# Fitting a nanobody to the UPF0250 protein J057_03875

A methionine sits on a strand near the C-terminus of J057_03875, a UPF0250 protein from Gammaproteobacteria. Its flexible, sulfur-containing side chain belongs to a surface made of strands and a neighboring helix, and that surface was the target for a series of variants of a 122-residue nanobody. The structures and binding effects described here may be plausible, but all were computed and none was measured.

Target sequence: MSEPQPPKIEFPCDYVIKVIGNAAPDFQEFVVEVVERHAPGITEADVTLNESRQGRFTSVQVKIVATGEPQLKALFEELKASGRVHMVL

Starting nanobody: QVQLVESGGGLVQAGGSLRLSCAASGRTSSIVTMAWFRRAPGKEREFVAAIHVQFDITYYTDSVKGRFTISRDHAKNTVSLQMNSLRPEDTAVYYCAAIRGDPATKEFLVSWGQGTRVTVSA

The predicted pose of the binder on its target:
């Protein structure tokens, strides 16, 4: 049985990631620091902070230039390894 | 629209196992992440586990690491939560969530299921 194949992403491309975790005063700065290590050159205009509608979650949305799947996986794994992130979109 | 139907809840003794399933239908191609949340009586809804649809990277809250496993069946658009070594404090209504992205508008929207009750007795 074959699985449906997801569409291939063509790199480089603009890519929006959304990082969700527990609200904390430094969460935005933490996320931006990690993202900058994997996708340098983000600006304040590329970052959006949102409060969750039901709880104590905060989301940080960051627009990046994605250069490949290895870059995205490494970024997502570092965010996961921090222990501060509930999910990355 | 995305519709989510949870199943697999029930009553189980402490130390036992349950497997929850969540079937997604409708405009499922926009889903970027599937997740499980739970709400215990008198508490706020809390995150349990999530799986990123593109990379299958999984996330867990600390209290369930090593006991719960989230997985996805790509062919059936389902996400499952295998819950082992259940404790009475895992008693809650468990909700499936689908987080959808719209690349054109950059909005993320959440669809919720109705919930499935899990009761773990001593």
């Amino acid at each position: 049985m074959s699985e449906p194949q997801p569409p291939k992403i063509e790199f480089p491309c603009d890519y929006v990631i959304k990082v969700i975790g527990n609200a904390a005063p430094d969460f935005q700065e933490f996320v931006v620091e990690v993202v900058e290590r994997h996708a340098p050159g983000i600006t304040e205009a590329d970052v959006t902070l949102n409060e969750s509608r039901q709880g104590r979650f905060t989301s940080v949305q960051v627009k990046i230039v994605a250069t490949g799947e290895p870059q995205l996986k490494a970024l997502f794994e570092e965010l996961k390894a921090s222990g501060r992130v509930h999910m990355v979109l | 629209q995305v519709q989510l139907v949870e199943s697999g809840g029930g009553l189980v003794q402490a130390g036992g196992s349950l497997r929850l399933s969540c079937a997604a239908s409708g405009r499922t191609s926009s889903i970027v992440t599937m997740a499980w949340f739970r709400r215990a009586p008198g508490k706020e809804r809390e995150f349990v586990a999530a799986i990123h649809v593109q990379f299958d990277i999984t996330y867990y809250t600390d209290s369930v690491k090593g006991r719960f496993t989230i997985s996805r069946d790509h062919a059936k658009n389902t996400v499952s939560l295998q819950m082992n070594s259940l404790r009475p404090e895992d008693t809650a209504v468990y909700y499936c969530a689908a987080i959808r992205g719209d690349p054109a508008t950059k909005e993320f929207l959440v669809s919720w299921g109705q919930g499935t009750r899990v009761t773990v007795s001593a």

In the starting model, the nanobody's Thr33, Phe37, Phe47, Ala50, Tyr59 and Ile99 gathered around that methionine, target Met87. Of the nanobody's three binding loops, CDR1 lay against target Met87 and Leu89, CDR2 extended over the helix bearing Phe76, and CDR3 reached across to target Val16. Residues are numbered sequentially along each chain, without an antibody numbering scheme.

Each candidate was made from the best design so far, called the reference, and replaced it only if predicted to bind better.

## 1. Ile57Lys

Ile57Lys, in CDR2, seemed to diminish predicted affinity. The original isoleucine rested against Phe76 and Glu77 on the target helix, whereas the lysine variant could not be placed on the target with confidence. A positive charge near a glutamate can look attractive, but the result suggested that a branched, nonpolar side chain beside the phenylalanine ring was worth more.

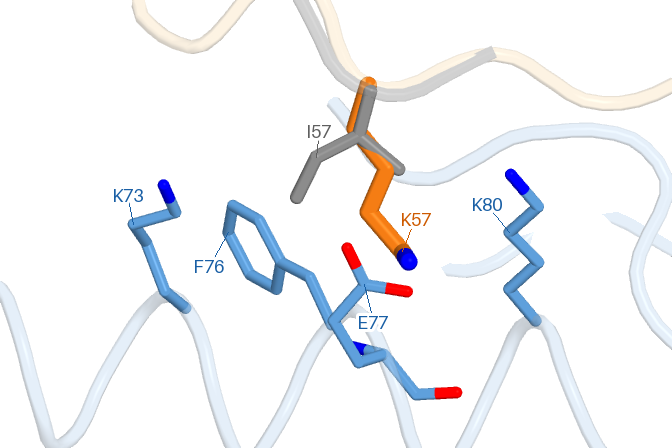
Ile57Lys laid onto the reference pose near target Lys73, Phe76, Glu77 and Lys80, with the old side chain in gray, the new one in orange and target residues in blue. Each close-up shows one of several predicted models, with close polar atoms joined by dashes; a bond that most other predictions lack is treated as absent in the text.

## 2. Thr33Tyr and Ala35Arg

With Thr33Tyr and Ala35Arg together, computed affinity fell below that of the reference. Both CDR1 positions had faced target Met87, Thr33 in close contact and Ala35 only grazing it. No reliable binding geometry emerged for the pair. An aromatic ring and a long, charged side chain may have crowded the methionine, though this candidate could not separate their effects.

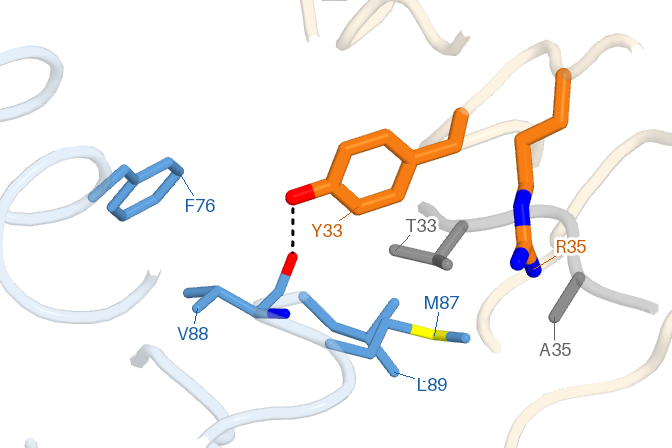
Thr33Tyr and Ala35Arg beside target Phe76, Met87, Val88 and Leu89.

## 3. Tyr59Val

For predicted binding to the target, Tyr59Val was harmful. This CDR2 tyrosine spanned helix and strand, touching target Lys80 and the stretch from Val85 to Val88. With valine, the modelled arrangement became uncertain. Valine is hydrophobic but short, and probably could not cover the surface that the broad ring had occupied.

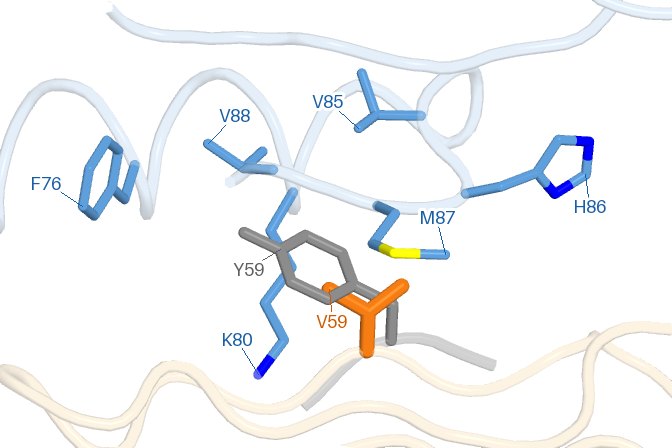
Tyr59Val with target Phe76, Lys80 and Val85 through Val88.

## 4. Thr33Tyr

Thr33Tyr alone was predicted to destabilize the complex. The compact threonine had fitted against target Met87, while the tyrosine variant had no trustworthy placement, plausibly because there was too little room for a ring. This substitution was therefore enough to cause a loss without the arginine that accompanied it in candidate 2.

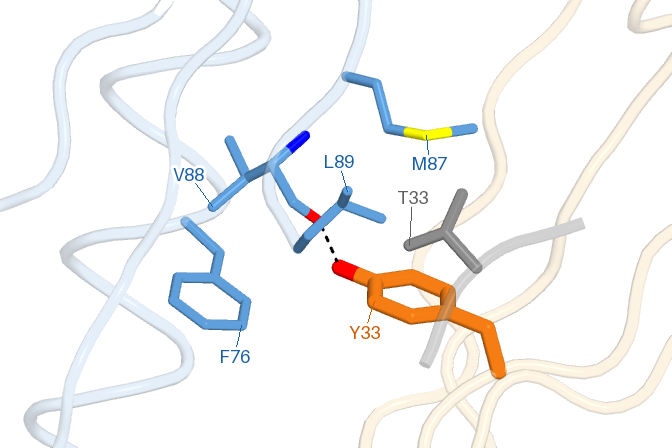
Thr33Tyr near target Phe76, Met87, Val88 and Leu89.

## 5. Tyr59Asp

Tyr59Asp appeared to weaken modelled binding. Aspartate might in principle pair with target Lys80, but there was no dependable structure to support that idea. The substitution removed the ring lying along target Val85 to Val88 and put a small, charged group in its place. Lost packing and the cost of drawing a carboxylate out of water were both likely contributors.

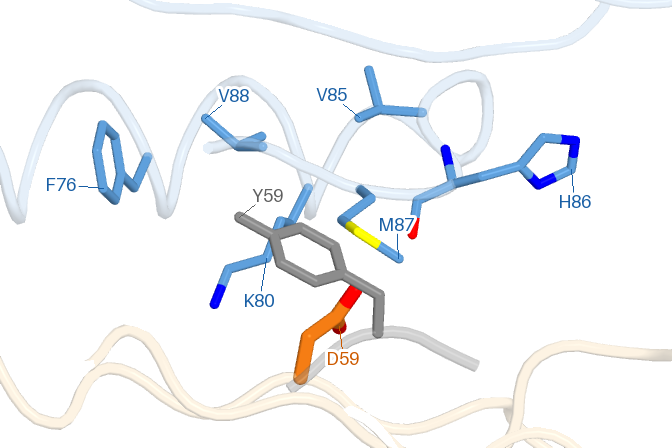
Tyr59Asp with target Phe76, Lys80 and Val85 through Val88.

## 6. Thr33Leu and His52Leu

The combination of Thr33Leu and His52Leu lowered predicted affinity relative to the reference. Thr33 had touched target Met87, and His52, in CDR2, had contacted both Phe76 and Leu89. Where the leucines would sit remained unclear. Extra hydrophobicity apparently did not guarantee a fit, even against nonpolar partners, although either substitution could have caused the loss.

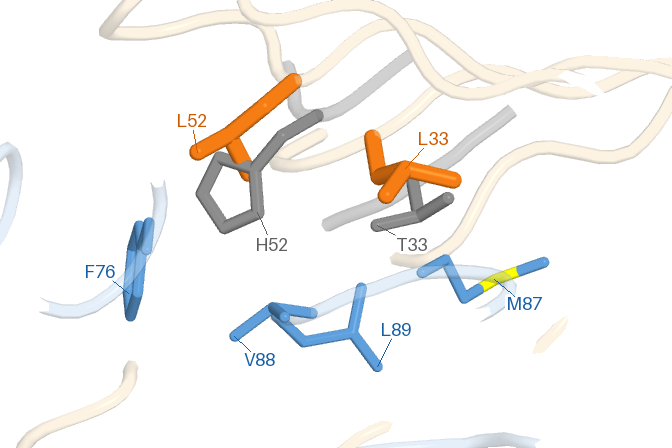
Thr33Leu and His52Leu alongside target Phe76, Met87, Val88 and Leu89.

## 7. Thr58Ala

For computed binding, Thr58Ala was inconsequential. This CDR2 residue made a backbone hydrogen bond to target Lys80, and alanine preserved it. A bond made through the main chain can survive the trimming of a side chain, which probably explained the tolerance. With no gain, the substitution was not carried forward.

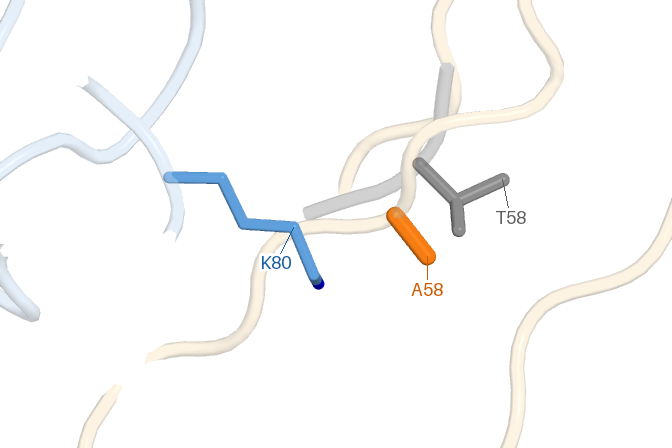
Thr58Ala next to target Lys80.

## 8. Thr33Ser

Thr33Ser left the predicted stability of the complex about the same. Lacking threonine's methyl group, serine only brushed target Met87 and Leu89, while framework residue Glu44 gained a packing contact with target Arg56. Position 33 seemed to accept a smaller side chain more readily than a larger one. The reference kept its threonine.

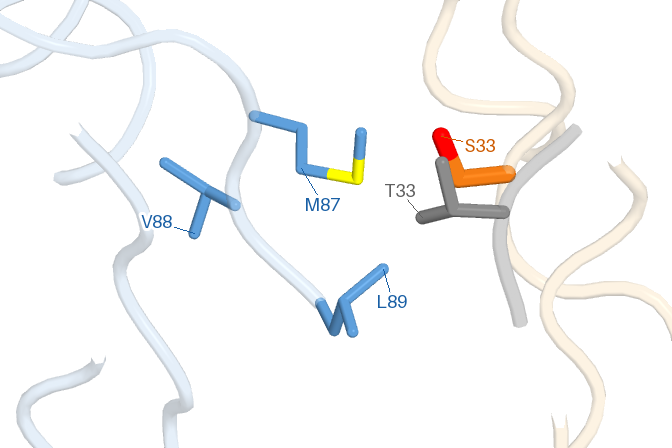
Thr33Ser beside target Met87, Val88 and Leu89.

## 9. Ala35Ile

Ala35Ile seemed to leave predicted affinity intact. Isoleucine settled against target Met87, which alanine had scarcely reached. Elsewhere, however, the nanobody's Val32 lost contact with target Leu89, and its Ile99 with Met87. The gain and losses may have cancelled, and the reference stayed as it was.

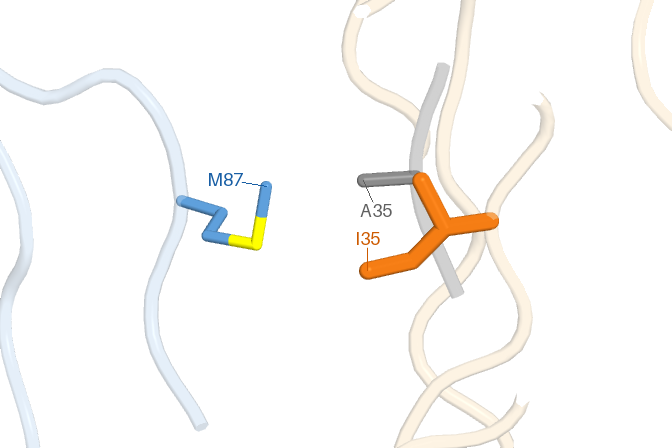
Ala35Ile next to target Met87.

## 10. Thr33Lys and Ala35Ser

With Thr33Lys and Ala35Ser, modelled affinity dropped relative to the reference. The threonine's close contact with target Met87 and the alanine's faint one gave way to a poorly defined complex. A long, charged lysine would be an awkward occupant if position 33 was as tight as it seemed, but the polar serine could also have contributed.

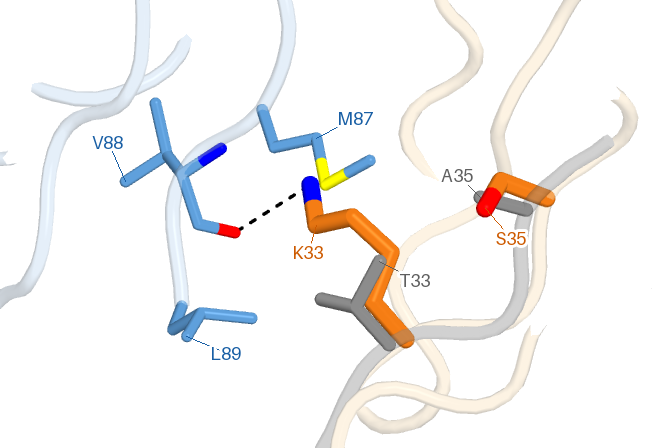
Thr33Lys and Ala35Ser near target Met87, Val88 and Leu89.

## 11. Ala50Ile

Ala50Ile was detrimental to predicted binding. At the base of CDR2, the alanine's methyl group already met target Met87, and the isoleucine variant found no convincing position on the target. The same substitution had been tolerated at position 35, where alanine only just reached the methionine. At position 50 there was probably no gap left to fill.

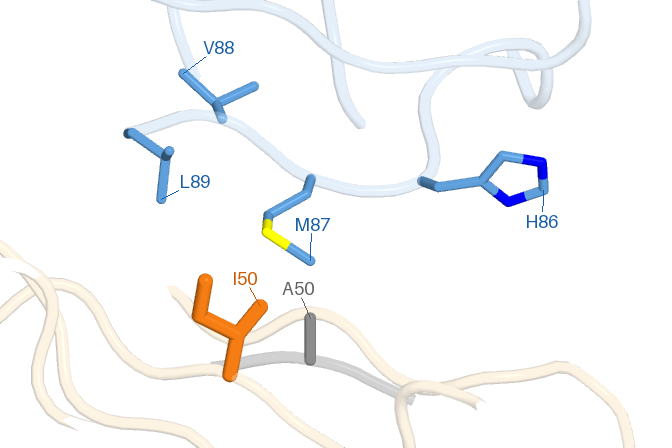
Ala50Ile with target His86, Met87, Val88 and Leu89.

## 12. Phe55Leu and Lys106Gly

Together, Phe55Leu and Lys106Gly were predicted to stabilize the complex. In CDR2, Leu55 kept the phenylalanine's contacts with target Leu72, Lys73 and Phe76 but gave up Glu69, which the nanobody's Gln54 now touched. In CDR3, Lys106 had leaned on target Val16, whereas glycine only skimmed Val16 and Gln61. The nanobody's Val32 and Ile99 also lost their respective contacts with target Leu89 and Met87.

These contacts did not readily explain the gain. Leucine may have fitted the helix more comfortably, or glycine may have let CDR3 relax, but neither was tested alone. Both were carried forward in the new reference.

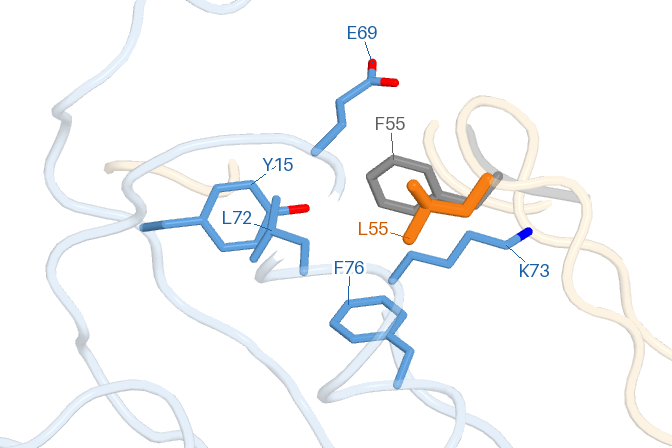
Phe55Leu among target Tyr15, Glu69, Leu72, Lys73 and Phe76.

## 13. Tyr59Ala and Ile99Val

Tyr59Ala with Ile99Val appeared to diminish computed affinity sharply. In the reference, Tyr59 lay against target Lys80, His86, Met87 and Val88, and Ile99 in CDR3 touched Leu89. Shortening both left no reliable model of the complex. Removing the ring was a likely cause, given the earlier results at position 59, but the size of the loss could not be assigned to it alone.

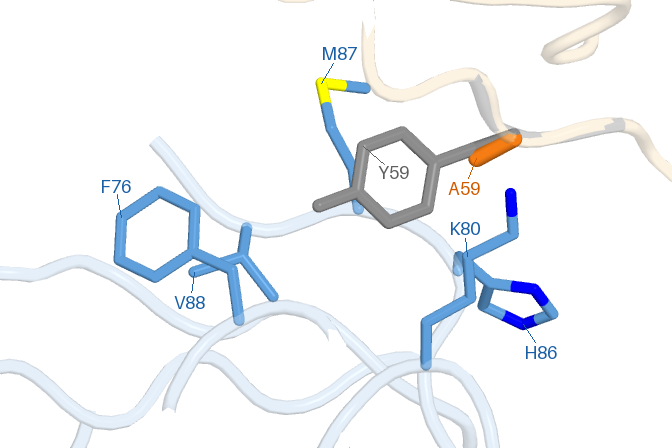
Tyr59Ala laid onto the reference pose, with target Phe76, Lys80, His86, Met87 and Val88.

## 14. Tyr59Leu

After Tyr59Leu, predicted affinity was lower than in the reference. Leucine offered more nonpolar bulk than valine, yet this variant also could not be positioned with any certainty. Valine, aspartate and leucine had now each fallen short, suggesting that the surface from target Lys80 to Val88 called for tyrosine's reach, its flat ring or its hydroxyl.

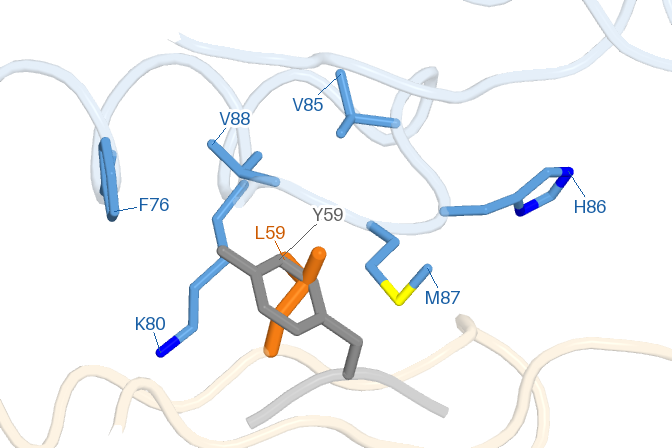
Tyr59Leu with target Phe76, Lys80 and Val85 through Val88.

## 15. Gly101Tyr

For modelled binding to the target, Gly101Tyr was highly beneficial. The CDR3 glycine had made no consistent contact with the target, while tyrosine reached Val16 on one of its strands. The ring probably covered nonpolar surface that had gone unused, and no existing side-chain contact had to be sacrificed for it. This candidate became the reference.

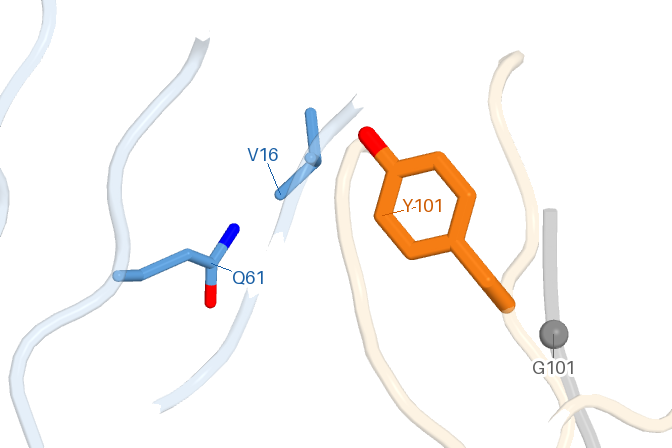
Gly101Tyr beside target Val16 and Gln61.

## 16. Gln54Leu

Gln54Leu stabilized the predicted complex. In the model of the current reference, this CDR2 glutamine rested on Ile9, in a target loop. Leucine kept that contact and also lay against Glu69 on the target helix. A nonpolar side chain was plausibly a better partner than an amide for isoleucine and for the carbon portion of glutamate. The substitution joined the reference.

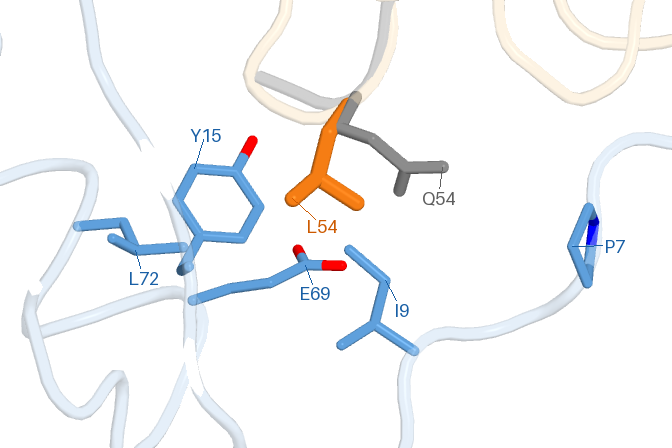
Gln54Leu among target Pro7, Ile9, Tyr15, Glu69 and Leu72.

## 17. Tyr101Val

Tyr101Val seemed to reduce computed affinity. The tyrosine's contact with target Val16 disappeared, and valine made no lasting contact in its place. Like the glycine before it, valine was probably too short to bridge the gap, so hydrophobic character alone did not suffice. The reference retained Tyr101.

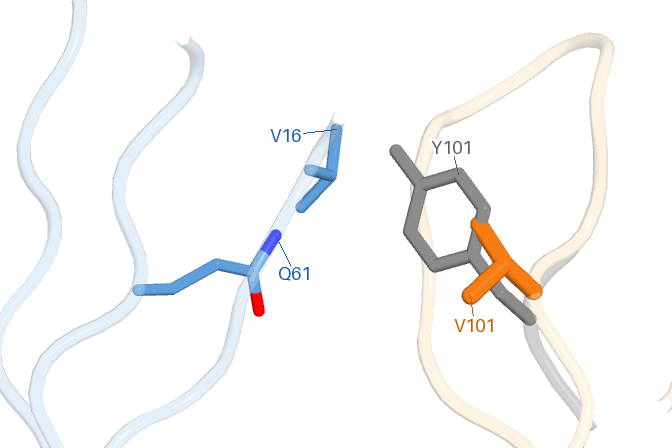
Tyr101Val beside target Val16 and Gln61.

## The best design and what the target favors

Candidate 16 was the best overall. It carried Gln54Leu, Phe55Leu, Gly101Tyr and Lys106Gly, had a confidently modelled interface, and was predicted to bind far better than the starting nanobody.

Final nanobody: QVQLVESGGGLVQAGGSLRLSCAASGRTSSIVTMAWFRRAPGKEREFVAAIHVLLDITYYTDSVKGRFTISRDHAKNTVSLQMNSLRPEDTAVYYCAAIRYDPATGEFLVSWGQGTRVTVSA

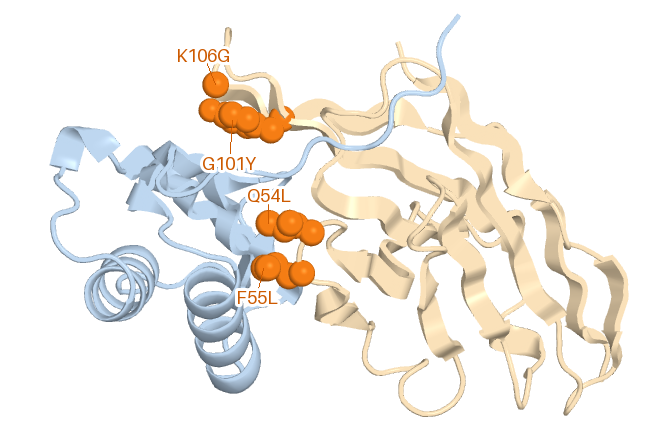
The whole final complex, with the target in pale blue, the nanobody in pale orange and the side chains that differ from the start as orange spheres.

Around target Met87 and Leu89, the predictions favored compact side chains on the nanobody: threonine or serine at position 33 and alanine at 50. They also favored tyrosine at 59 over every replacement tried. In the final model, that tyrosine touched target Lys80, Met87 and Val88 and formed a hydrogen bond to the Val88 backbone.

Along the target helix and the nearby Ile9, the preferred design presented the nonpolar Leu54, Leu55 and Ile57, with His52 linking target Phe76 and Leu89. Position 58 bonded to target Lys80 through its backbone and accepted either threonine or alanine. Over target Val16, the predictions favored the long aromatic reach of Tyr101. Nearby, Phe108 covered target Val16 to Lys18, Gln61 and Leu89, and Gly106 made a backbone hydrogen bond to Gln61, though neither position was tested alone.

The changes to avoid, by these predictions, were added bulk at positions 33 and 50, charged replacements at 57 and 59, and the loss of the ring at 59 or 101. The favored binder kept its side chains small where it already met the methionine closely, and used nonpolar or aromatic ones where there was more target surface to reach.